# A nanobody interface on a BrnT family toxin

An arginine on one helix of the target, a BrnT family toxin from Enterobacterales, stood out for the variety of its partners. The starting nanobody offered it an aromatic ring, a backbone hydrogen bond, an acidic side chain and a nearby positive charge.

Target sequence: MDICYDPDKDVKNRRKHGYSLADSALLDWDEMVVYEDNRQPFDEIRLIGLTYGLARLGNRIFSVCFTEHEEVYRIISLRLATRKEIQRYAET

Starting nanobody: QLQLVESGGGLVQAGGSMRLSCAASGSVINYPFGWHRQAPGKQRELVAAIFIGETFYDDSVKGRFTISRDNTKNTVYLQMNSLKVEDTAVYYCARRKRGEPGWKYWGQGTQVTVSS

The predicted pose of the binder on its target:
């Protein structure tokens, strides 16, 4: 699994949420609950993943927005999950 | 094979308190546990969950119920305060299994009845 991201989006994510998009490498991708992002039309299918952040991420539940193409994950955003997202994780 | 056994249910007056226990046949550390409840004629619902690094409470119980664990006793608790008639249900303890969606291990349930 390869991870990539736009450096400008990484700067914005750090400012807005306090996490680098590179921190997505610390996610527990094996425990992830995944669904399609239906919030707005996009040029491509965007996915939302909910899972634990390992190591220095403290085992909190994170929400990652990403796309996948040929085994490369492009990370769009990374933040702590909201209460409703934690509920969705618990119910899935 | 993991076994979960709930205890501590019974009859209590509205406004009262009760603590439920879920004894596990194995360690409770590093596994998500949830307390669920099912009232007659209703679907089972998640009430509270204790994850590895955080907790979750349904809005109907937030501020009144507290989930916790005691690793030395391999036990998960649900402290229920300010009980309401609407809290009447069978309460179930459940645990998730790594790598699988959903709650995979369930106890037998314990009845909680709140009288006015």
């Amino acid at each position: 699994m390869d991870i990539c991201y736009d450096p400008d989006k990484d700067v914005k994510n750090r400012r807005k949420h306090g996490y680098s998009l590179a921190d997505s490498a610390l996610l527990d991708w094996d425990e992830m609950v995944v669904y399609e992002d239906n919030r707005q039309p996009f040029d491509e299918i965007r996915l939302i993943g909910l899972t634990y952040g390992l190591a220095r991420l403290g085992n909190r539940i994170f929400s990652v927005c990403f796309t996948e193409h040929e085994e490369v994950y492009r990370i769009i955003s990374l933040r702590l999950a909201t209460r409703k997202e934690i509920q969705r994780y618990a119910e899935t | 094979q993991l076994q979960l056994v709930e205890s501590g249910g019974g009859l209590v007056q509205a406004g009262g308190s009760m603590r439920l226990s879920c004894a596990a046949s194995g360690s409770v550390i590093n596994y998500p546990f949830g307390w669920h409840r099912q009232a007659p004629g209703k679907q089972r619902e998640l009430v509270a969950a204790i994850f590895i690094g955080e907790t979750f409470y349904d809005d109907s119980v937030k501020g009144r119920f507290t989930i916790s664990r005691d690793n030395t006793k391999n036990t998960v608790y649900l402290q229920m305060n300010s009980l309401k008639v609407e809290d009447t249900a069978v309460y179930y303890c459940a645990r998730r299994k790594r790598g699988e969606p959903g709650w995979k291990y369930w106890g037998q349930g314990t009845q909680v009845t709140v009288s006015s």

All structures and outcomes described here were computed, and none was confirmed by experiment. Residues are numbered sequentially along each chain, without an antibody scheme.

The binder's CDR2 lay across the target's Tyr52, the strand from Asn59 to Ile61 and the helix bearing that arginine, Arg83. CDR3 reached the end of this helix and the target's acidic Asp28 and Glu31. Each candidate was made from, and compared with, the best design so far, called the parent.

## Phe56Tyr and Lys97Glu

The candidate combining phenylalanine 56 to tyrosine and lysine 97 to glutamate showed improved predicted binding and became the parent. Tyr56 kept the ring's packing against the target's Arg83, Ile86 and Gln87 and added a hydrogen bond to Gln87. Position 97 had no stable contact in either form, so the new hydroxyl was the likelier cause, although it was not tested alone.

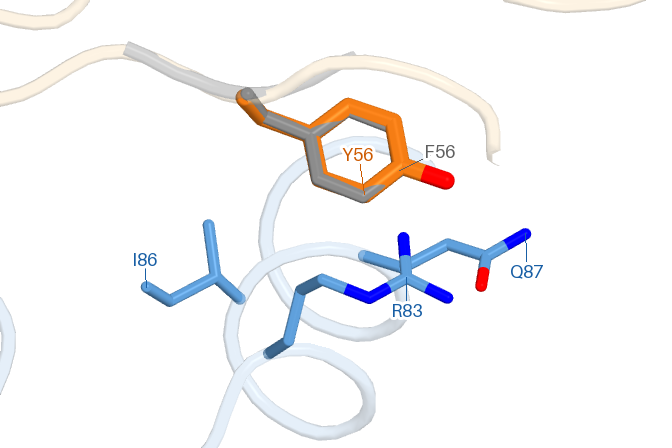
Phenylalanine 56 to tyrosine beside target Arg83, Ile86 and Gln87, with the old side chain gray, the new one orange and target residues blue. Throughout, dashed lines are the polar contacts of just the one model drawn; a bond that most other predictions lack is treated as absent in the text.

## Glu54Met and Pro101Tyr

Glutamate 54 to methionine with proline 101 to tyrosine seemed to diminish predicted affinity sharply. The candidate could not be placed reliably on the target. In the parent, Glu54 formed a salt bridge with target Arg60 and a hydrogen bond to the backbone of Ile61, while the binder's Pro101 only grazed target Thr92. Methionine lacks the carboxylate needed for those bonds, which plausibly contributed.

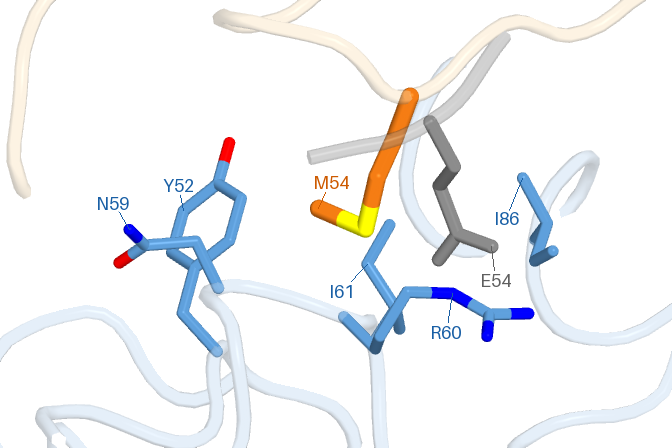
Glutamate 54 to methionine, laid onto the parent's pose, near target Arg60 and Ile61.

## Phe51Val, Asp58Tyr, Arg98Tyr and Pro101Thr

For phenylalanine 51 to valine, aspartate 58 to tyrosine, arginine 98 to tyrosine and proline 101 to threonine, predicted binding was far down. No dependable complex emerged. Phe51 had covered a hydrophobic target patch of Tyr52, Ile61, Ile86, Tyr89 and Ala90, for which valine may have been too short. Tyrosine also could not replace Arg98's salt bridges to target Asp28 and Glu31. The other two positions had been marginal.

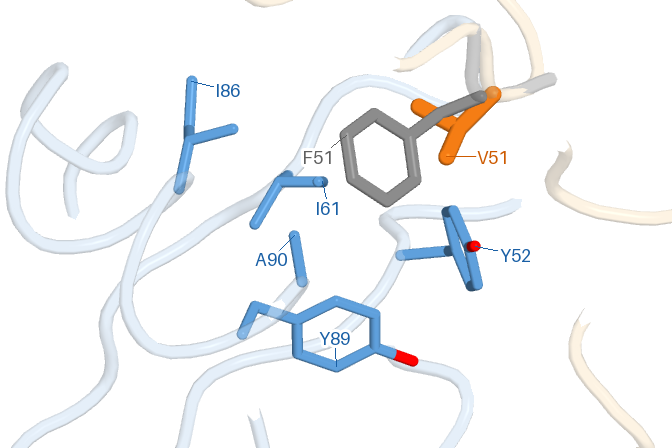
Phenylalanine 51 to valine, laid onto the parent's pose, among target Tyr52, Ile61, Ile86, Tyr89 and Ala90.

## Gly53Glu, Glu54Arg, Tyr57Leu and Arg98Gln

Together, glycine 53 to glutamate, glutamate 54 to arginine, tyrosine 57 to leucine and arginine 98 to glutamine greatly weakened modelled binding. The binding mode was unresolved, but mismatched charge was a reasonable inference. Arg54 would face the target's positive Arg60, and neutral Gln98 would give up the salt bridges to its acidic loop.

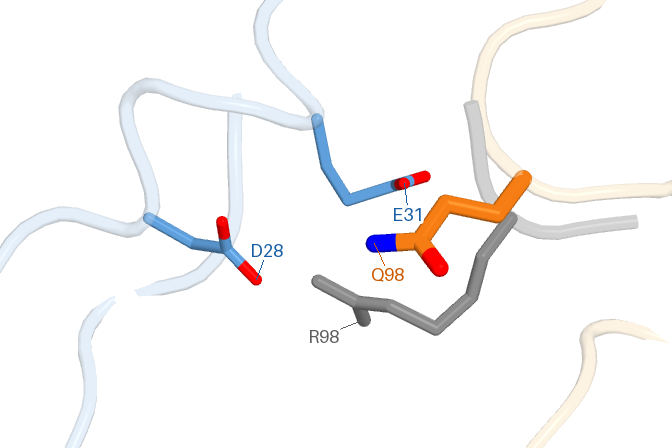
Arginine 98 to glutamine, laid onto the parent's pose, opposite target Asp28 and Glu31.

## Ile29Ser, Phe51Leu, Gly53Ala and Thr55Ile

Relative to the parent, isoleucine 29 to serine, phenylalanine 51 to leucine, glycine 53 to alanine and threonine 55 to isoleucine were predicted to favor complex formation. All four were carried forward.

Leu51 covered less than the ring had, retaining target Ile61 and Ala90. Ala53 rested against target Asn59, replacing glycine's backbone hydrogen bond, and framework Leu46 gained contact with target Glu91. Binder positions 29 and 55 still lacked a lasting partner. The surfaces may have settled together better, but the contacts did not clearly explain the gain.

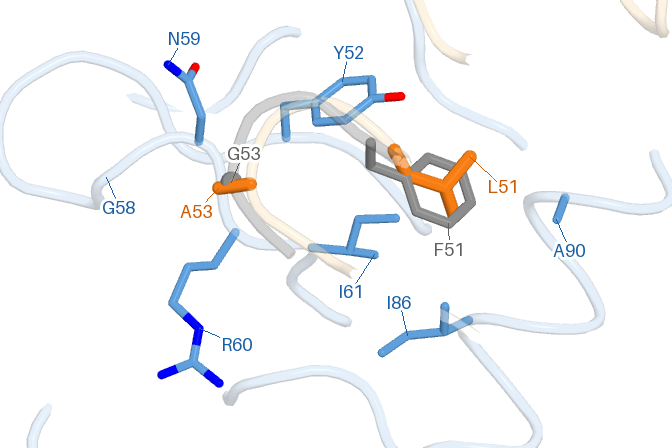
Phenylalanine 51 to leucine and glycine 53 to alanine near target Asn59, Ile61 and Ala90.

## Pro32Asn, Ala53Gly, Glu97Arg and Pro101Ala

The candidate with proline 32 to asparagine, alanine 53 to glycine, glutamate 97 to arginine and proline 101 to alanine showed greatly reduced predicted binding. Its placement was uncertain, and the old contacts explained little. Only Ala53 had a substantial one, with target Asn59, and earlier parents had tolerated glycine there. Removing two prolines may have loosened the binder's loops.

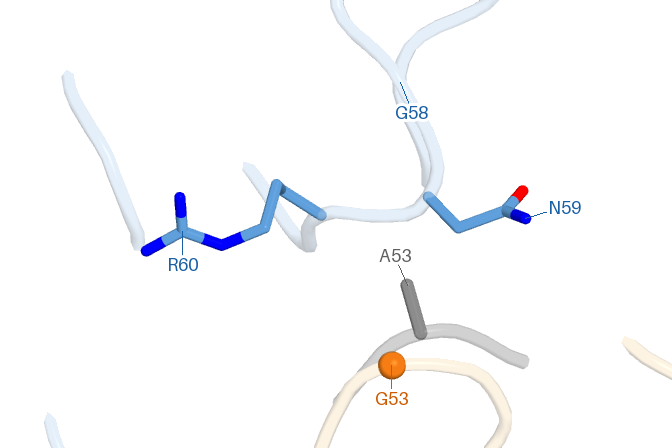
Alanine 53 to glycine beside target Gly58, Asn59 and Arg60.

## Ile52Asn, Ala53Tyr, Tyr56Thr and Arg96Ser

Isoleucine 52 to asparagine, alanine 53 to tyrosine, tyrosine 56 to threonine and arginine 96 to serine seemed to cut predicted affinity severely, leaving no convincing complex. Ile52 had packed against target Tyr52 and Asn59, Tyr56 had lain along the target helix, and Arg96 had bonded to the backbone of target Tyr89 and Ala90. Small polar replacements probably served all three sites poorly, while Tyr53 added considerable bulk.

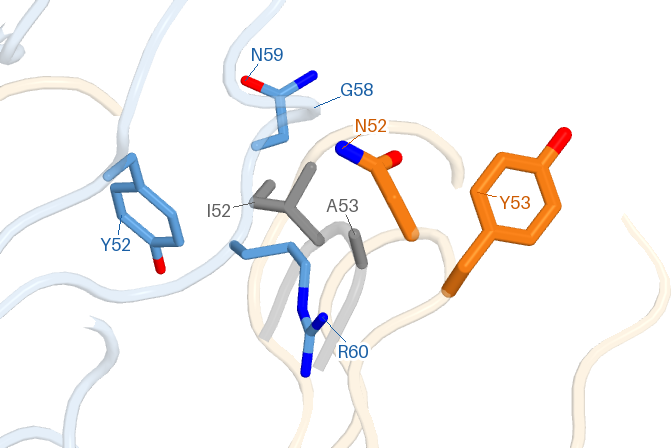
Alanine 53 to tyrosine and isoleucine 52 to asparagine, laid onto the parent's pose, near target Tyr52 and Asn59.

## Ala53Tyr and Glu54Val

With alanine 53 to tyrosine and glutamate 54 to valine, computed binding was again far down, and the orientation was unsettled. Both positions had faced the target strand. Tyrosine may have crowded its Asn59, and valine could neither pair with its Arg60 nor accept a hydrogen bond through the side chain.

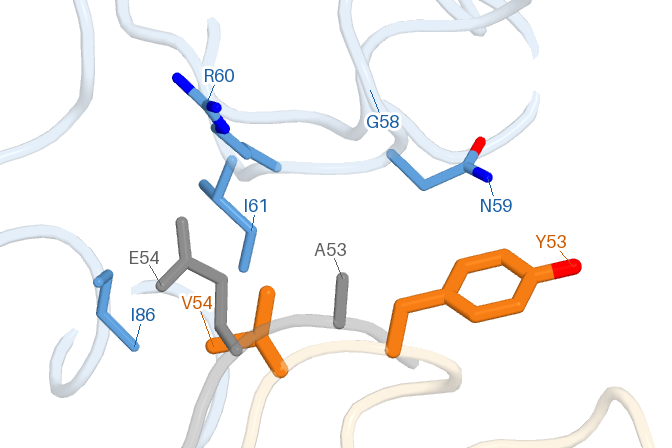
Glutamate 54 to valine and alanine 53 to tyrosine along target Asn59, Arg60 and Ile61.

## Ala53Leu, Tyr56Trp, Glu97Ala and Arg98Leu

The effect of alanine 53 to leucine, tyrosine 56 to tryptophan, glutamate 97 to alanine and arginine 98 to leucine was to weaken predicted binding greatly. Without a trustworthy structure, the cause could only be inferred. Leu98 removed the charge facing target Asp28 and Glu31, while larger side chains had to fit beside target Asn59 and the helix.

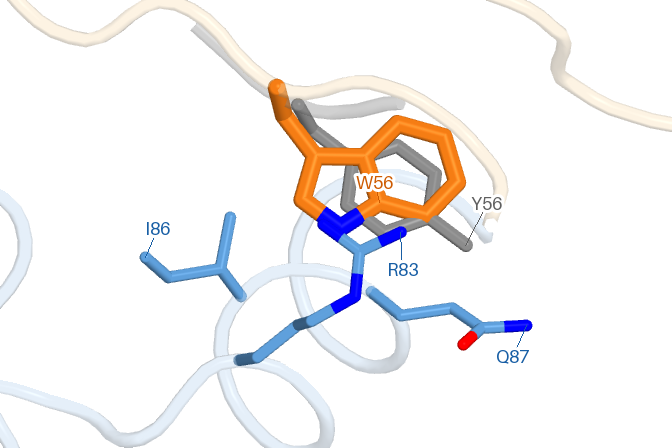
Tyrosine 56 to tryptophan beside target Arg83, Ile86 and Gln87.

## Tyr57Asp and Pro101Leu

Relative to the parent, tyrosine 57 to aspartate and proline 101 to leucine seemed to favor the modelled complex, and this candidate became the parent. Asp57 preserved the backbone hydrogen bond to target Arg83 and added a salt bridge to it. Where proline had merely brushed target Thr92, Leu101 packed against the target's Glu31, Met32, Val33 and Tyr89, a largely nonpolar surface suited to leucine. Either edit could have supplied the gain.

Elsewhere, the binder's Lys62 and Arg96 gained packing on target Arg83 and Ala90, respectively. Its Arg98 lost packing on target Glu31 but kept the salt bridge, and its Asp58 approached the like charge of target Glu91.

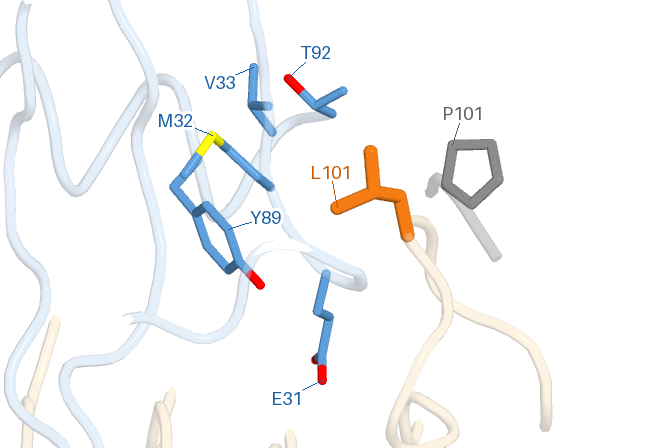
Proline 101 to leucine among target Glu31, Met32, Val33, Tyr89 and Thr92.

## Glu54Tyr, Asp57Ser, Gly99Asn and Trp103Val

The candidate carrying glutamate 54 to tyrosine, aspartate 57 to serine, glycine 99 to asparagine and tryptophan 103 to valine showed much poorer predicted binding and no well-defined complex. It lacked the carboxylates that had paired with target Arg60 and Arg83, and the indole that had bonded to target Ala90. These losses probably compounded, and replacing Gly99 may have disturbed its backbone bond to target Glu31.

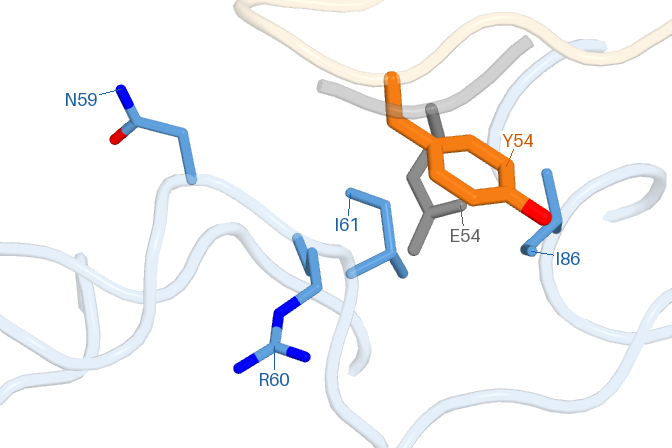
Glutamate 54 to tyrosine near target Arg60, Ile61 and Ile86.

## Tyr56Thr and Trp103Tyr

Tyrosine 56 to threonine with tryptophan 103 to tyrosine appeared to diminish computed affinity greatly. Tyr103 preserved the hydrogen bond to the backbone of target Ala90, but Thr56 only skimmed target Ile86 and Gln87, where the ring had packed. Salt bridges from Asp57 to target Arg83 and from Arg98 to target Glu31 also disappeared. This pointed toward the missing ring at position 56, without isolating it.

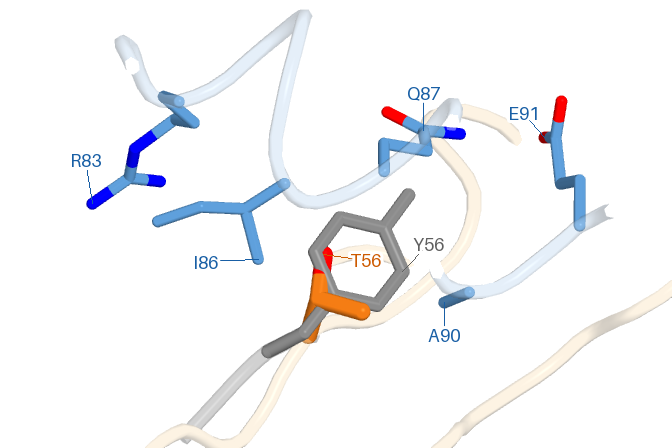
Tyrosine 56 to threonine beside target Ile86, Gln87 and Ala90.

## Glu54Val and Trp103Asp

For glutamate 54 to valine and tryptophan 103 to aspartate, expected binding was steeply down. Val54 still touched target Ile86 but lost Arg60 and Ile61, and the binder's Asp103 made no persistent contact. New hydrogen bonds from binder Lys104 to the backbone of target Ala90 and Glu91 apparently did not compensate.

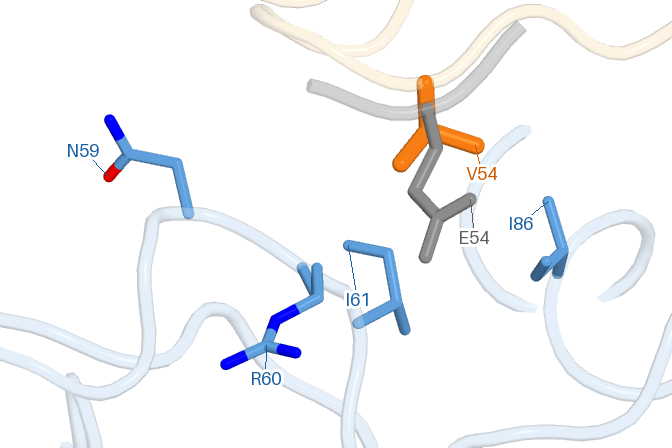
Glutamate 54 to valine near target Arg60, Ile61 and Ile86.

## Arg96Phe and Leu101Asn

Arginine 96 to phenylalanine and leucine 101 to asparagine weakened predicted binding severely, and no reliable arrangement was found. Phenylalanine could not reproduce Arg96's hydrogen bonds to the backbone of target Tyr89, Ala90 and Thr92. Polar asparagine was probably also a poor match for the surface that Leu101 had covered.

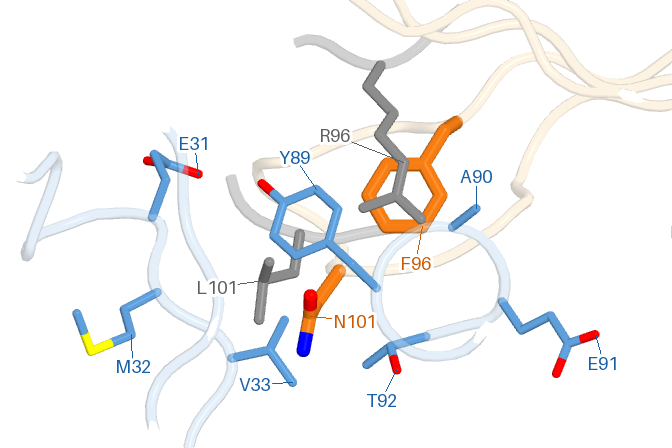
Arginine 96 to phenylalanine and leucine 101 to asparagine near target Met32, Val33, Tyr89 and Ala90.

## Arg98Lys and Trp103Val

Relative to the parent, arginine 98 to lysine and tryptophan 103 to valine were predicted to disfavor complex formation, plainly though less drastically. Lys98 kept the positive charge yet scarcely reached target Glu31 and formed neither salt bridge, suggesting that arginine's length and broad guanidinium group mattered. Val103 also lost the bond to target Ala90, so either edit could have been responsible.

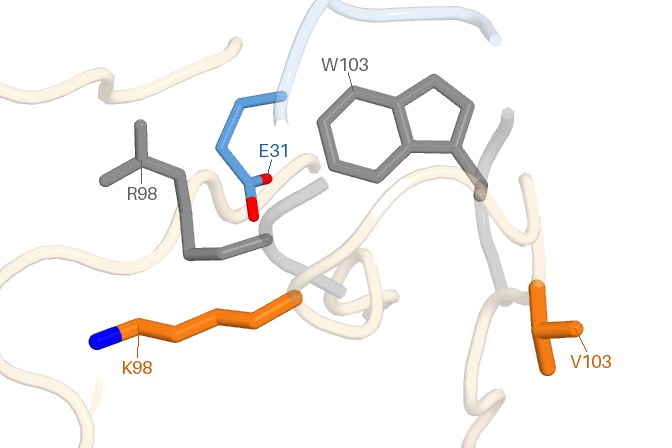
Arginine 98 to lysine and tryptophan 103 to valine with target Glu31, the parent laid onto the new pose.

## Pro32Leu and Ile52Trp

The candidate with proline 32 to leucine and isoleucine 52 to tryptophan showed far weaker predicted binding and could not be positioned with confidence. Both residues had bordered target Tyr52, Pro32 lightly and Ile52 closely. Larger side chains may have crowded that region.

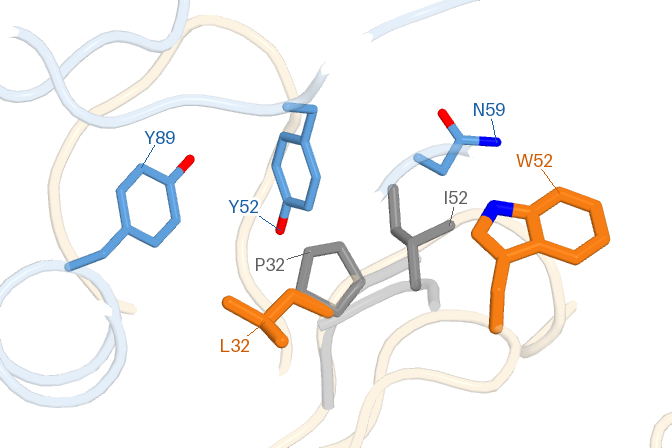
Isoleucine 52 to tryptophan and proline 32 to leucine, laid onto the parent's pose, near target Tyr52, Asn59 and Tyr89.

## The final design and the target's preferences

The best design was the candidate that introduced Asp57 and Leu101, having inherited Ser29, Leu51, Ala53, Ile55, Tyr56 and Glu97. Its interface was modelled with confidence, and its predicted binding far exceeded that of the start.

Final nanobody: QLQLVESGGGLVQAGGSMRLSCAASGSVSNYPFGWHRQAPGKQRELVAAILIAEIYDDDSVKGRFTISRDNTKNTVYLQMNSLKVEDTAVYYCARRERGELGWKYWGQGTQVTVSS

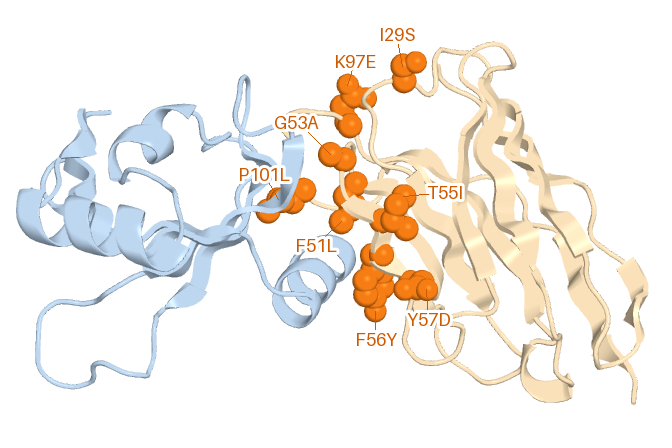
The final complex, with the target pale blue, the binder pale orange and side chains that differ from the start as orange spheres.

The predictions favored a binder with acidic residues toward the target's arginines: Glu54 facing Arg60, and Asp57 and Asp59 facing Arg83. In CDR3, they favored Arg98 against the target's acidic loop, with the hydrogen bond donors Arg96 and Trp103 at the end of its helix. Packing was best served by the binder's medium-sized hydrophobic Leu51, Ile52 and Leu101, a small Ala53 and the ring of Tyr56.

Because every candidate carried several edits, these preferences remained inferences. Within that limit, the predictions argued against removing the binder's carboxylate at 54, replacing arginine at 96 or 98, adding bulk at 52 or 53, dropping the ring at 56, or substituting Pro32 or Trp103.